# A minibinder for a bacterial signal transduction histidine kinase-like protein

The target is a signal transduction histidine kinase-like protein from bacteria.

Target sequence: METCPWVVNPHHAAARSRRPRILAADDDPDMRHILLAWLSPRHEIHVLADGEALLDAATEELPDLAIVDVHMPGADGWRVLSELRLRAGPRRMRVLILSGSVDDLEFLAHEDSGADGFLMKPVTRETLLRHVDSLLS

Starting binder: MREFVKYAVKFSGNDADAIMNNVEAYLRQRRGGASEEDIRELVRLLREAGQEEAARQAEKMLQ

Predicted starting complex, target first:
């Protein structure tokens, strides 16, 4: 009666143990609202208004994914990305750049920045969620 | 354009929606609009990179 030939696979339990942790930084409050609304159903997301706040949060607990707008006023998002990579070291963390400028993609290519993904704004909910899921897998 | 397509593919993998999201933004920002020749070159480059689904989506822009 208690014998079940198909024991529940422990990998299924591990896959449900924790929601992915995402830190996002964008100085545009409308963009922060959108990111929170779209990502919060399936992720532990914290949205921050500047790069220093992002770095502080990542130092406290490293995210599975960081979403960074590199054109925040007052903070050089490229420097934030570089510092984030240094703090992560060999640990697994993905980085998605979310940008309003195509020139940023060319800059990424020349700098070998350590970014794992890039999306131009504006982006649809479906495209963002699909690409986030891809980076987290 | 060649360099942009290379990097758009690199950062999007095989996600044709992400590739086209970035390529369409490129065409809008750098040229103010895409000529037929630009779109044909884009299609060629996407196929050269093995991105057939993205290339088919770009080819529809010729219509």
């Amino acid at each position: 009666m208690e014998t079940c030939p198909w024991v529940v696979n422990p990998h299924h339990a591990a896959a449900r143990s924790r929601r992915p942790r995402i830190l996002a930084a964008d100085d545009d409050p409308d963009m922060r609202h959108i990111l929170l609304a779209w990502l919060s159903p399936r992720h532990e997301i914290h949205v921050l208004a500047d790069g220093e706040a992002l770095l502080d949060a990542a130092t406290e607990e490293l995210p599975d994914l960081a979403i960074v707008d590199v054109h925040m006023p007052g903070a050089d998002g490229w420097r934030v990305l570089s510092e984030l990579r240094l703090r992560a070291g060999p640990r697994r963390m993905r980085v998605l750049i979310l940008s309003g400028s195509v020139d940023d993609l060319e800059f990424l290519a020349h700098e070998d920045s350590g970014a794992d993904g890039f999306l131009m704004k504006p982006v649809t909910r479906e495209t963002l969620l699909r690409h986030v899921d891809s980076l987290l897998s | 354009m060649r360099e942009f397509v290379k990097y758009a593919v690199k950062f999007s993998g095989n996600d044709a929606d992400a590739i086209m999201n970035n390529v369409e933004a490129y065409l809008r920002q750098r040229r103010g609009g895409a000529s037929e020749e630009d779109i044909r070159e884009l299609v060629r480059l996407l196929r050269e990179a093995g991105q057939e689904e993205a290339a088919r989506q770009a080819e529809k822009m010729l219509q």

None of these binders has been made or assayed, so every structure and every effect on binding is a prediction.

Round 1. The replacements D15T, in the loop after the binder's first helix, and A25L, in its second helix, together underperform the starting design in silico. Originally, Asp15 lies against the target's Arg130 and hydrogen-bonds to its His131, while Ala25 rests on the target's Met120. The variant cannot be placed reliably on the target. Threonine removes a negative charge near an arginine and leucine may crowd the methionine, but the two effects cannot be separated. The starting design remains the current lead.

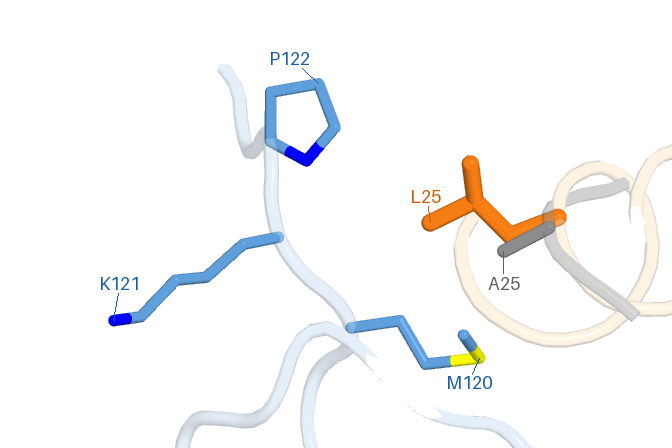
The A25L replacement beside target Met120, Lys121 and Pro122, with the old side chain in gray, the new one in orange and target residues in blue. These views use one predicted model apiece and draw its polar contacts as dashes; only those that persist from model to model count as bonds in the text.

Round 2. Q29N, in the second helix, performs on a par with the current lead in silico. Gln29 touches the target's Val102 and hydrogen-bonds to the target backbone at Gly100 and Val102. Asparagine, one methylene shorter, keeps the touch but loses the hydrogen bonds, and the binder's Tyr26 also parts from that valine. These interactions apparently contribute little on balance. Gln29 stays.

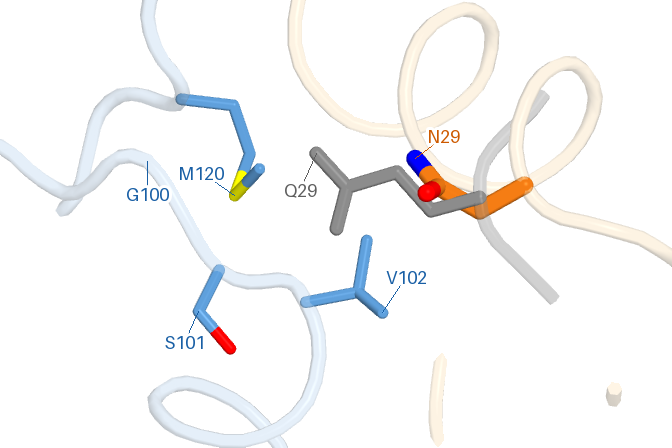
Q29N shown with target Gly100, Ser101, Val102 and Met120.

Round 3. With S12D in the first helix and A18V in the second, the binder underperforms in silico, and both replacements are dropped. Ser12 only grazes the target's Phe118 and His131, while Ala18 sits against the same histidine. No dependable model of the new complex emerges. A carboxylate could be costly to shield from water beside these rings, or valine could be too bulky; this pair alone cannot say which.

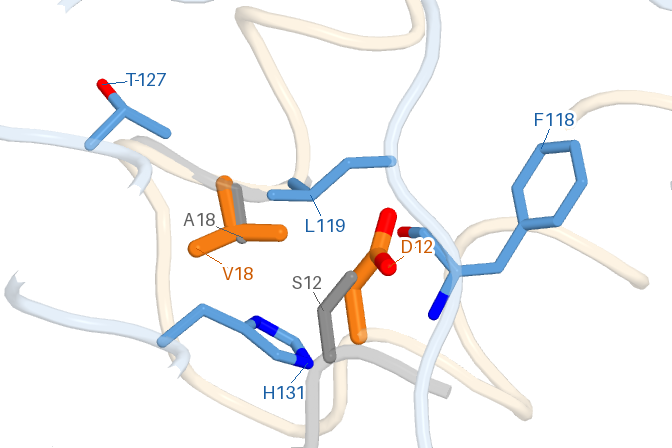
S12D and A18V near target Phe118, Leu119, Thr127 and His131.

Round 4. Combining Y7L in the first helix with R31P in a loop leaves performance in silico essentially unchanged. Leucine covers the same helical target residues as tyrosine, Leu105 and Ala109, which suggests that a nonpolar surface serves here without an aromatic ring. Binder position 31 has no lasting contact with the target as either arginine or proline. Neither replacement is adopted.

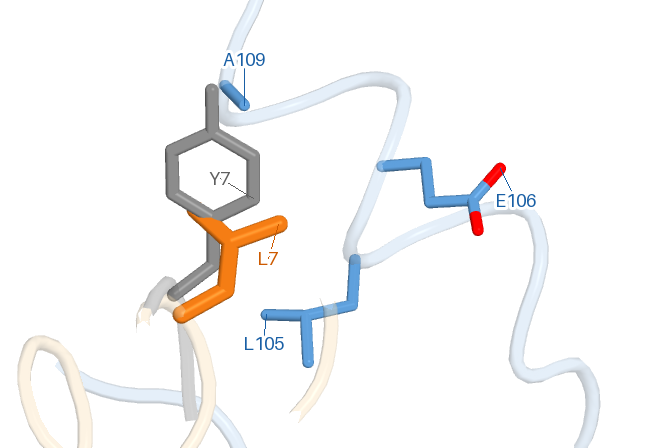
Y7L alongside target Leu105, Glu106 and Ala109.

Round 5. E3N in the first helix and N21W in the second give a variant that underperforms by a wide margin in silico. Glu3 has no persistent partner on the target, whereas Asn21 hydrogen-bonds to the backbone of Met120 in a target strand. The variant has no trustworthy binding geometry. Replacing a compact amide with a large indole is the likelier cause, although asparagine could also weaken the first helix. The current lead stands.

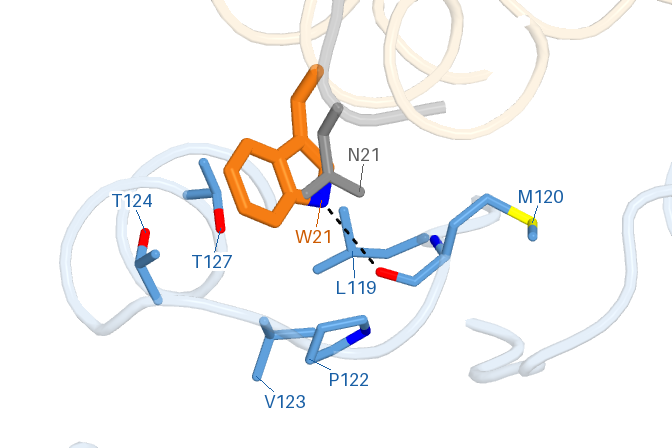
N21W among target Leu119, Met120, Pro122, Val123 and Thr127.

Round 6. The conservative replacement R28K, in the second helix, matches the current lead in silico and is not retained. Arg28 just brushes the target's Pro122, and lysine makes no sustained contact. Elsewhere, the binder's Phe11 gains contact with target Ala109 but loses a backbone-mediated hydrogen bond with target His131. Position 28 seems peripheral to recognition.

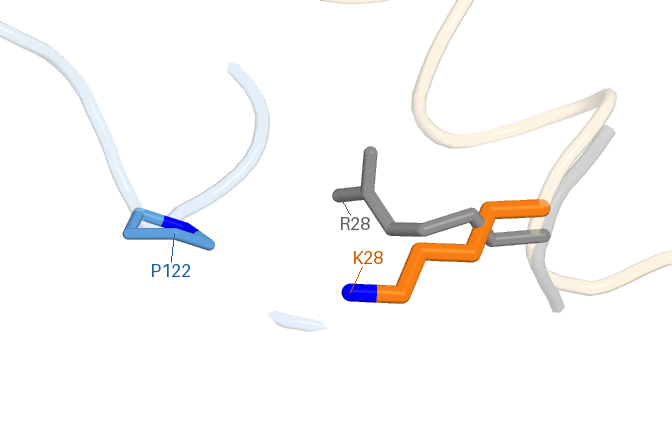
R28K next to target Pro122.

Round 7. When F11W in the first helix accompanies A18V, the result in silico is level with the current lead. Phe11 occupies a largely nonpolar patch formed by the target's Leu105, Leu108, Ala115, Gly117 and Phe118. Tryptophan keeps all of these except Ala115, along with the hydrogen bond to target His131. Valine at binder position 18 still meets that histidine and now reaches target Leu119. Since valine can be accommodated here, S12D becomes the stronger suspect in round 3. The binder keeps Phe11 and Ala18.

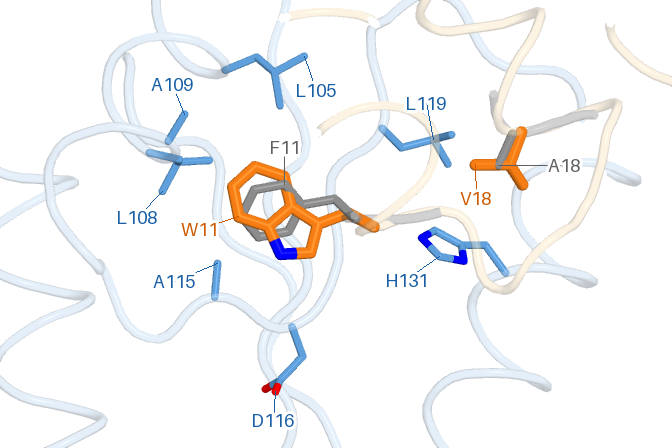
F11W and A18V with target Leu105, Leu108, Ala115, Leu119 and His131.

Round 8. On its own, S12E underperforms severely in silico. Where the small serine skims the target's Phe118 and His131, glutamate leaves the binder without a credible bound position. Taken with round 3, this suggests that the site has little tolerance for an acidic side chain, whether because of its charge or its added size. A residue that contributes little contact can still be hard to replace, and Ser12 is kept.

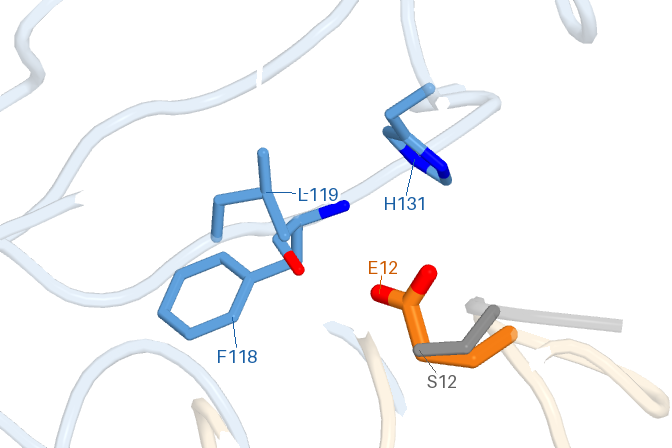
S12E close to target Phe118, Leu119 and His131.

Round 9. A8N, in the first helix, outperforms the current lead in silico. Alanine and asparagine both make only glancing contact with the target's Leu105, so the local contacts do not explain the gain. The differences lie elsewhere in the binder: Tyr7 gains a hydrogen bond to target His110, Phe11 reaches target Ala109, and Asp17 settles against target Arg130, already its salt-bridge partner. Phe11 also gives up its hydrogen bond with target His131. A small shift in how the binder sits may be responsible. The A8N variant becomes the current lead.

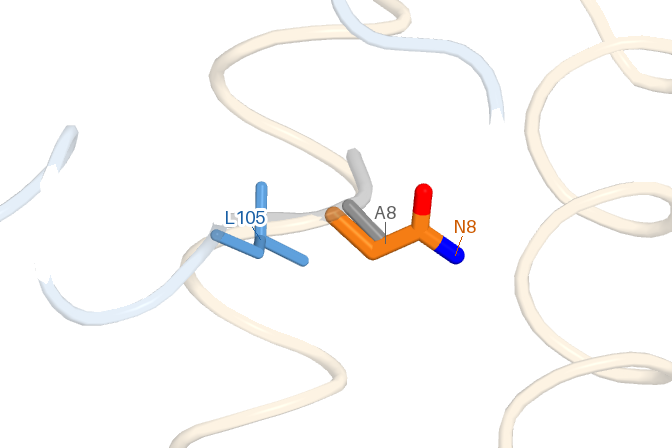
A8N beside target Leu105.

Round 10. N21H, paired with Q57R in the fourth helix, underperforms in silico. In the current lead, Asn21 touches the target's Leu119 and Thr127 and hydrogen-bonds to its Met120 backbone. Histidine preserves that bond, adds one to the backbone of target Pro122, and exchanges the Leu119 contact for Val123. However, binder Phe4 leaves target Val102, and binder Tyr7 and Asp15 lose their hydrogen bonds to target His110 and His131, respectively. Position 57 stays clear of the target in both forms. The distant losses may outweigh the local gain, but cannot be assigned to either replacement, and neither is kept.

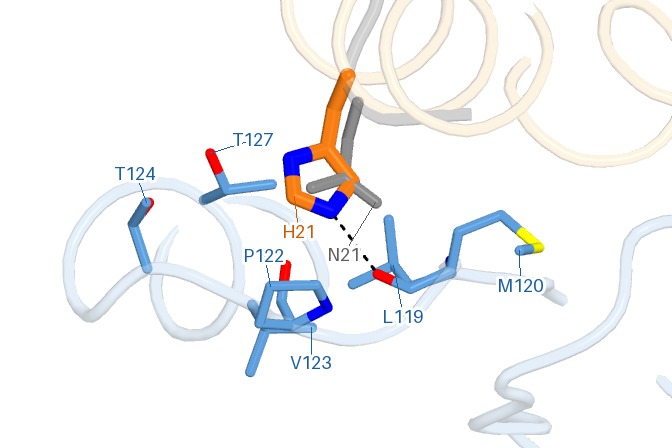
N21H with target Leu119, Met120, Pro122, Val123 and Thr127.

Round 11. Two replacements in the second helix, D17Y and N21M, together underperform heavily in silico. The bound arrangement becomes too uncertain to read. Tyrosine cannot reproduce the salt bridge from Asp17 to the target's Arg130, and the methionine side chain cannot donate a hydrogen bond to the target's Met120 backbone as Asn21 does. Either loss could account for the result. The current lead is unchanged.

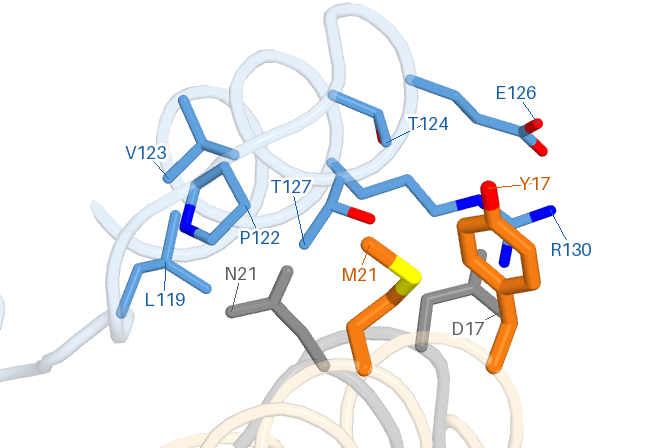
D17Y and N21M near target Leu119, Pro122, Glu126, Thr127 and Arg130.

Round 12. A18I and N21H, about a turn apart on the second helix, jointly outperform the current lead in silico. Isoleucine offers a larger nonpolar surface to the target's His131 than alanine does. His21 retains the contacts with target Leu119 and Thr127, adds one with Met120, and hydrogen-bonds to the target backbone at both Met120 and Pro122. Binder Asp15 trades its hydrogen bond to target His131 for a salt bridge with target Arg130. Binder Phe11 recovers its bond with that histidine, while Tyr7 loses its bond to target His110. Given round 10, the value of His21 may depend on the accompanying replacement, though isoleucine is never tested alone. Both are carried forward.

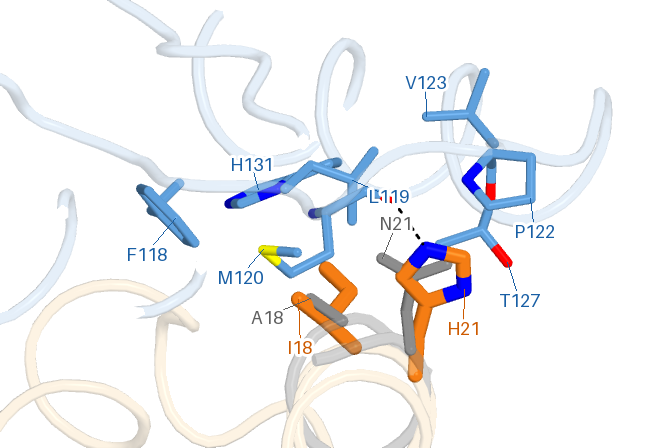
A18I and N21H with target Phe118, Leu119, Met120, Pro122, Thr127 and His131.

Round 13. F11Y neither outperforms nor underperforms the current lead in silico. Tyrosine occupies much the same patch as phenylalanine, gaining the target's Ala109 and losing its Asp116. A main-chain hydrogen bond forms between this residue and target Phe118, and binder His21 reaches target Val123. The added hydroxyl appears to be tolerated without net benefit, so Phe11 remains.

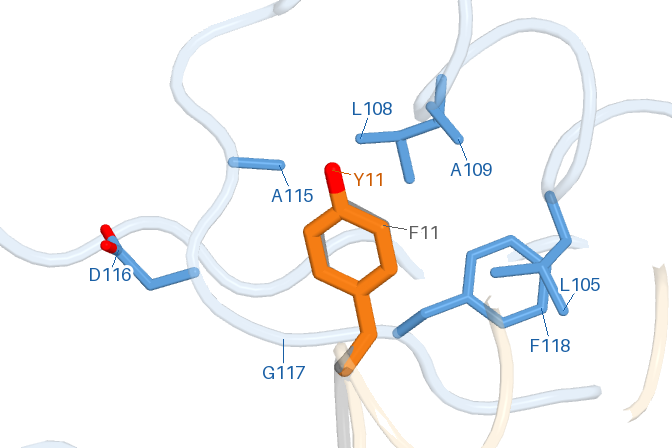
F11Y against target Leu105, Leu108, Ala109, Ala115, Asp116 and Phe118.

Round 14. F11Y together with the loop replacement D15F again holds even with the current lead in silico. Tyr11 sits much as it does in round 13, though without touching target Ala109. Phe15 gives up the aspartate's salt bridge, lying instead against the target's Arg130 and Ser134. Contact between an aromatic ring and the arginine may compensate for the lost ion pair. Position 15 therefore does not seem to require a charge, but neither replacement is taken up.

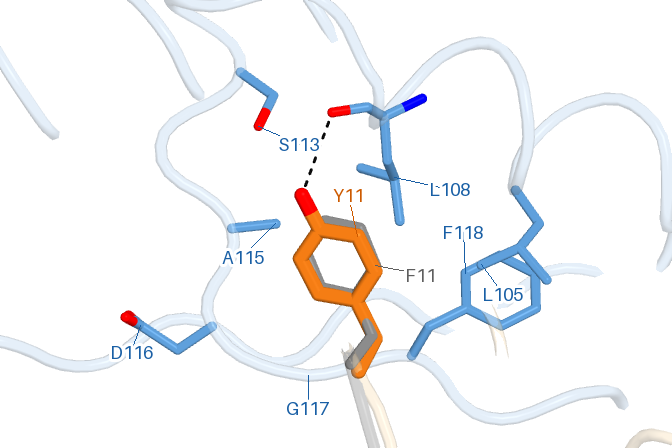
F11Y with target Leu105, Leu108, Ser113, Ala115, Gly117 and Phe118.

Round 15. The variant carrying Y7I and N22A underperforms sharply in silico, and is set aside. In the current lead, Tyr7 covers the target's Leu105 and Ala109. Asn22, in the second helix, touches target Met120 and hydrogen-bonds to the strand backbone at Phe118 and Met120. No reliable complex is predicted for the variant. Because leucine is tolerated at position 7, removal of the Asn22 amide is the more plausible cause, although β-branched isoleucine may fit the helix differently.

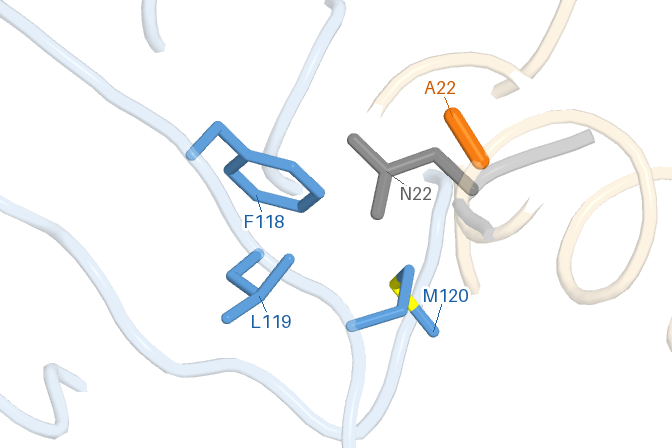
N22A near target Phe118, Leu119 and Met120, with the variant superimposed on the earlier design's pose.

Round 16. Y7F performs comparably to the current lead in silico. Without the hydroxyl, the ring still meets the target's Ala109 but no longer its Leu105, and binder His21 loses its close contact with target Met120. As in round 4, the tyrosine hydroxyl appears dispensable. With no advantage to the change, Tyr7 stays.

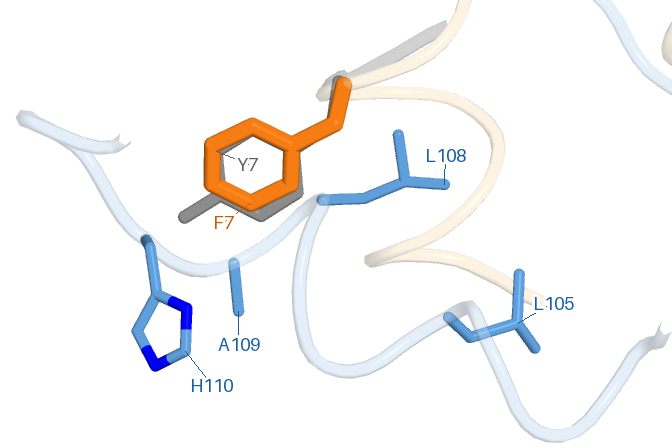
Y7F beside target Leu105, Leu108, Ala109 and His110.

Round 17. With E3K in the first helix and A25G in the second, the binder outperforms the current lead in silico. Glu3 lies at the fringe of the target's Glu106, a like charge, and lysine turns that encounter into a salt bridge. Glycine all but withdraws from target Met120, while binder Asn22 gains contact with target Phe118. Charge complementarity is an attractive explanation, but removing the methyl group may also let the second helix settle closer to the strand. The two are not separated, and both enter the current lead.

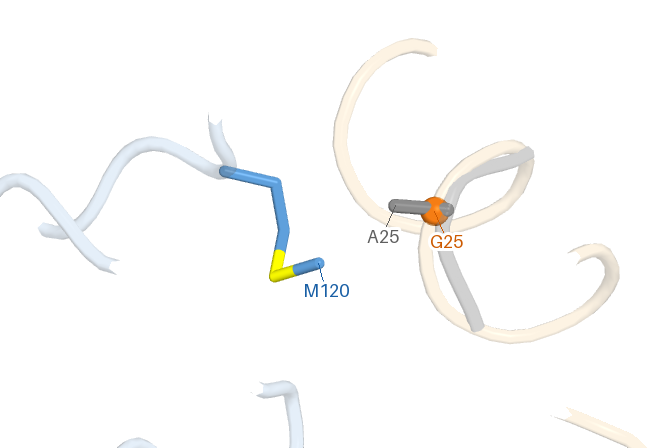
A25G next to target Met120.

Round 18. Y7Q combined with I18A underperforms markedly in silico. Glutamine still reaches the target's Leu105 and Ala109, but loses the tyrosine's contact with Glu106. Ile18, which by now spans target Leu119, Thr127, Arg130 and His131, shrinks to an alanine that scarcely reaches the last two. Binder Phe11 also loses its hydrogen bonds with target Phe118 and His131, and binder Asp15 lies less closely against target Arg130. The loss of nonpolar bulk at both sites probably loosens the interface, in proportions that remain unknown. Neither replacement is kept.

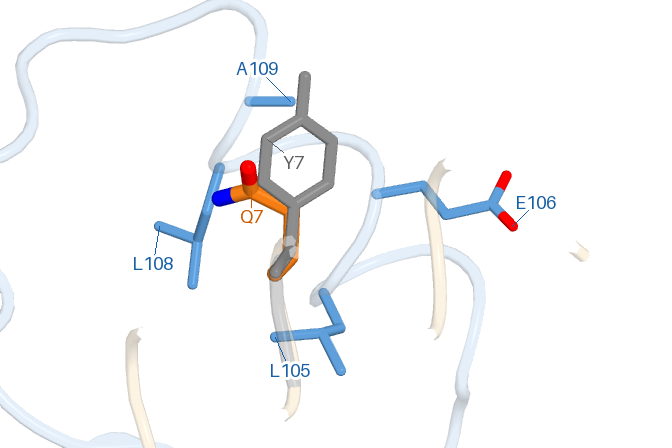
Y7Q with target Leu105, Glu106, Leu108 and Ala109.

The best design overall is that of round 17, which carries E3K, A8N, A18I, N21H and A25G. It far outperforms the starting binder in silico, and its interface is modelled with confidence.

Final binder: MRKFVKYNVKFSGNDADIIMHNVEGYLRQRRGGASEEDIRELVRLLREAGQEEAARQAEKMLQ

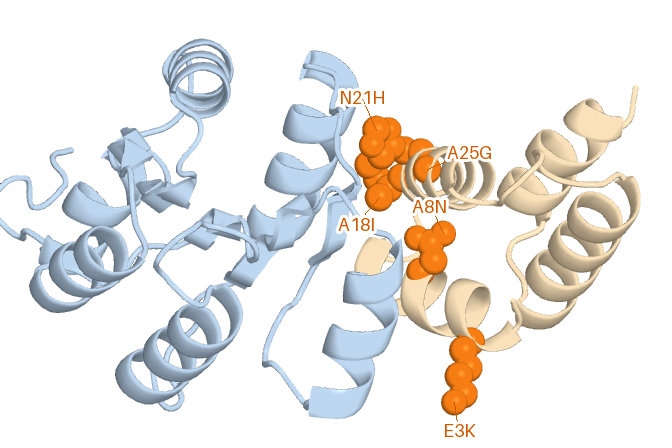
The whole final complex, with the target in pale blue, the binder in pale orange and the side chains that differ from the start as orange spheres.

For this target, the predictions favor a binder whose first helix presents a nonpolar face. An aromatic residue at position 11 fills the patch around target Leu105, Leu108 and Phe118, with phenylalanine, tyrosine and tryptophan all accommodated. Phe4 and an aromatic residue or leucine at position 7 extend the cover over target Val102, Leu105 and Ala109. Lysine at position 3 complements target Glu106, and asparagine is favored over alanine at position 8 for reasons the contacts leave unclear.

On the second helix, the predictions favor compact hydrogen-bonding side chains, His21 and Asn22, facing the target backbone around Phe118 and Met120. Beside them, isoleucine at position 18 fills the space between target Leu119 and His131, and position 25 is best kept small. Asp17 pairs with target Arg130, as does Asp15, where phenylalanine is also tolerated. Most of these preferences come from paired replacements and are correspondingly tentative.

The clearest thing to avoid is an acidic residue at binder position 12. With less certainty, the predictions also disfavor tryptophan or methionine at 21, loss of the amide at 22 or the charge at 17, leucine at 25, and a return to alanine at 18 together with a polar residue at 7.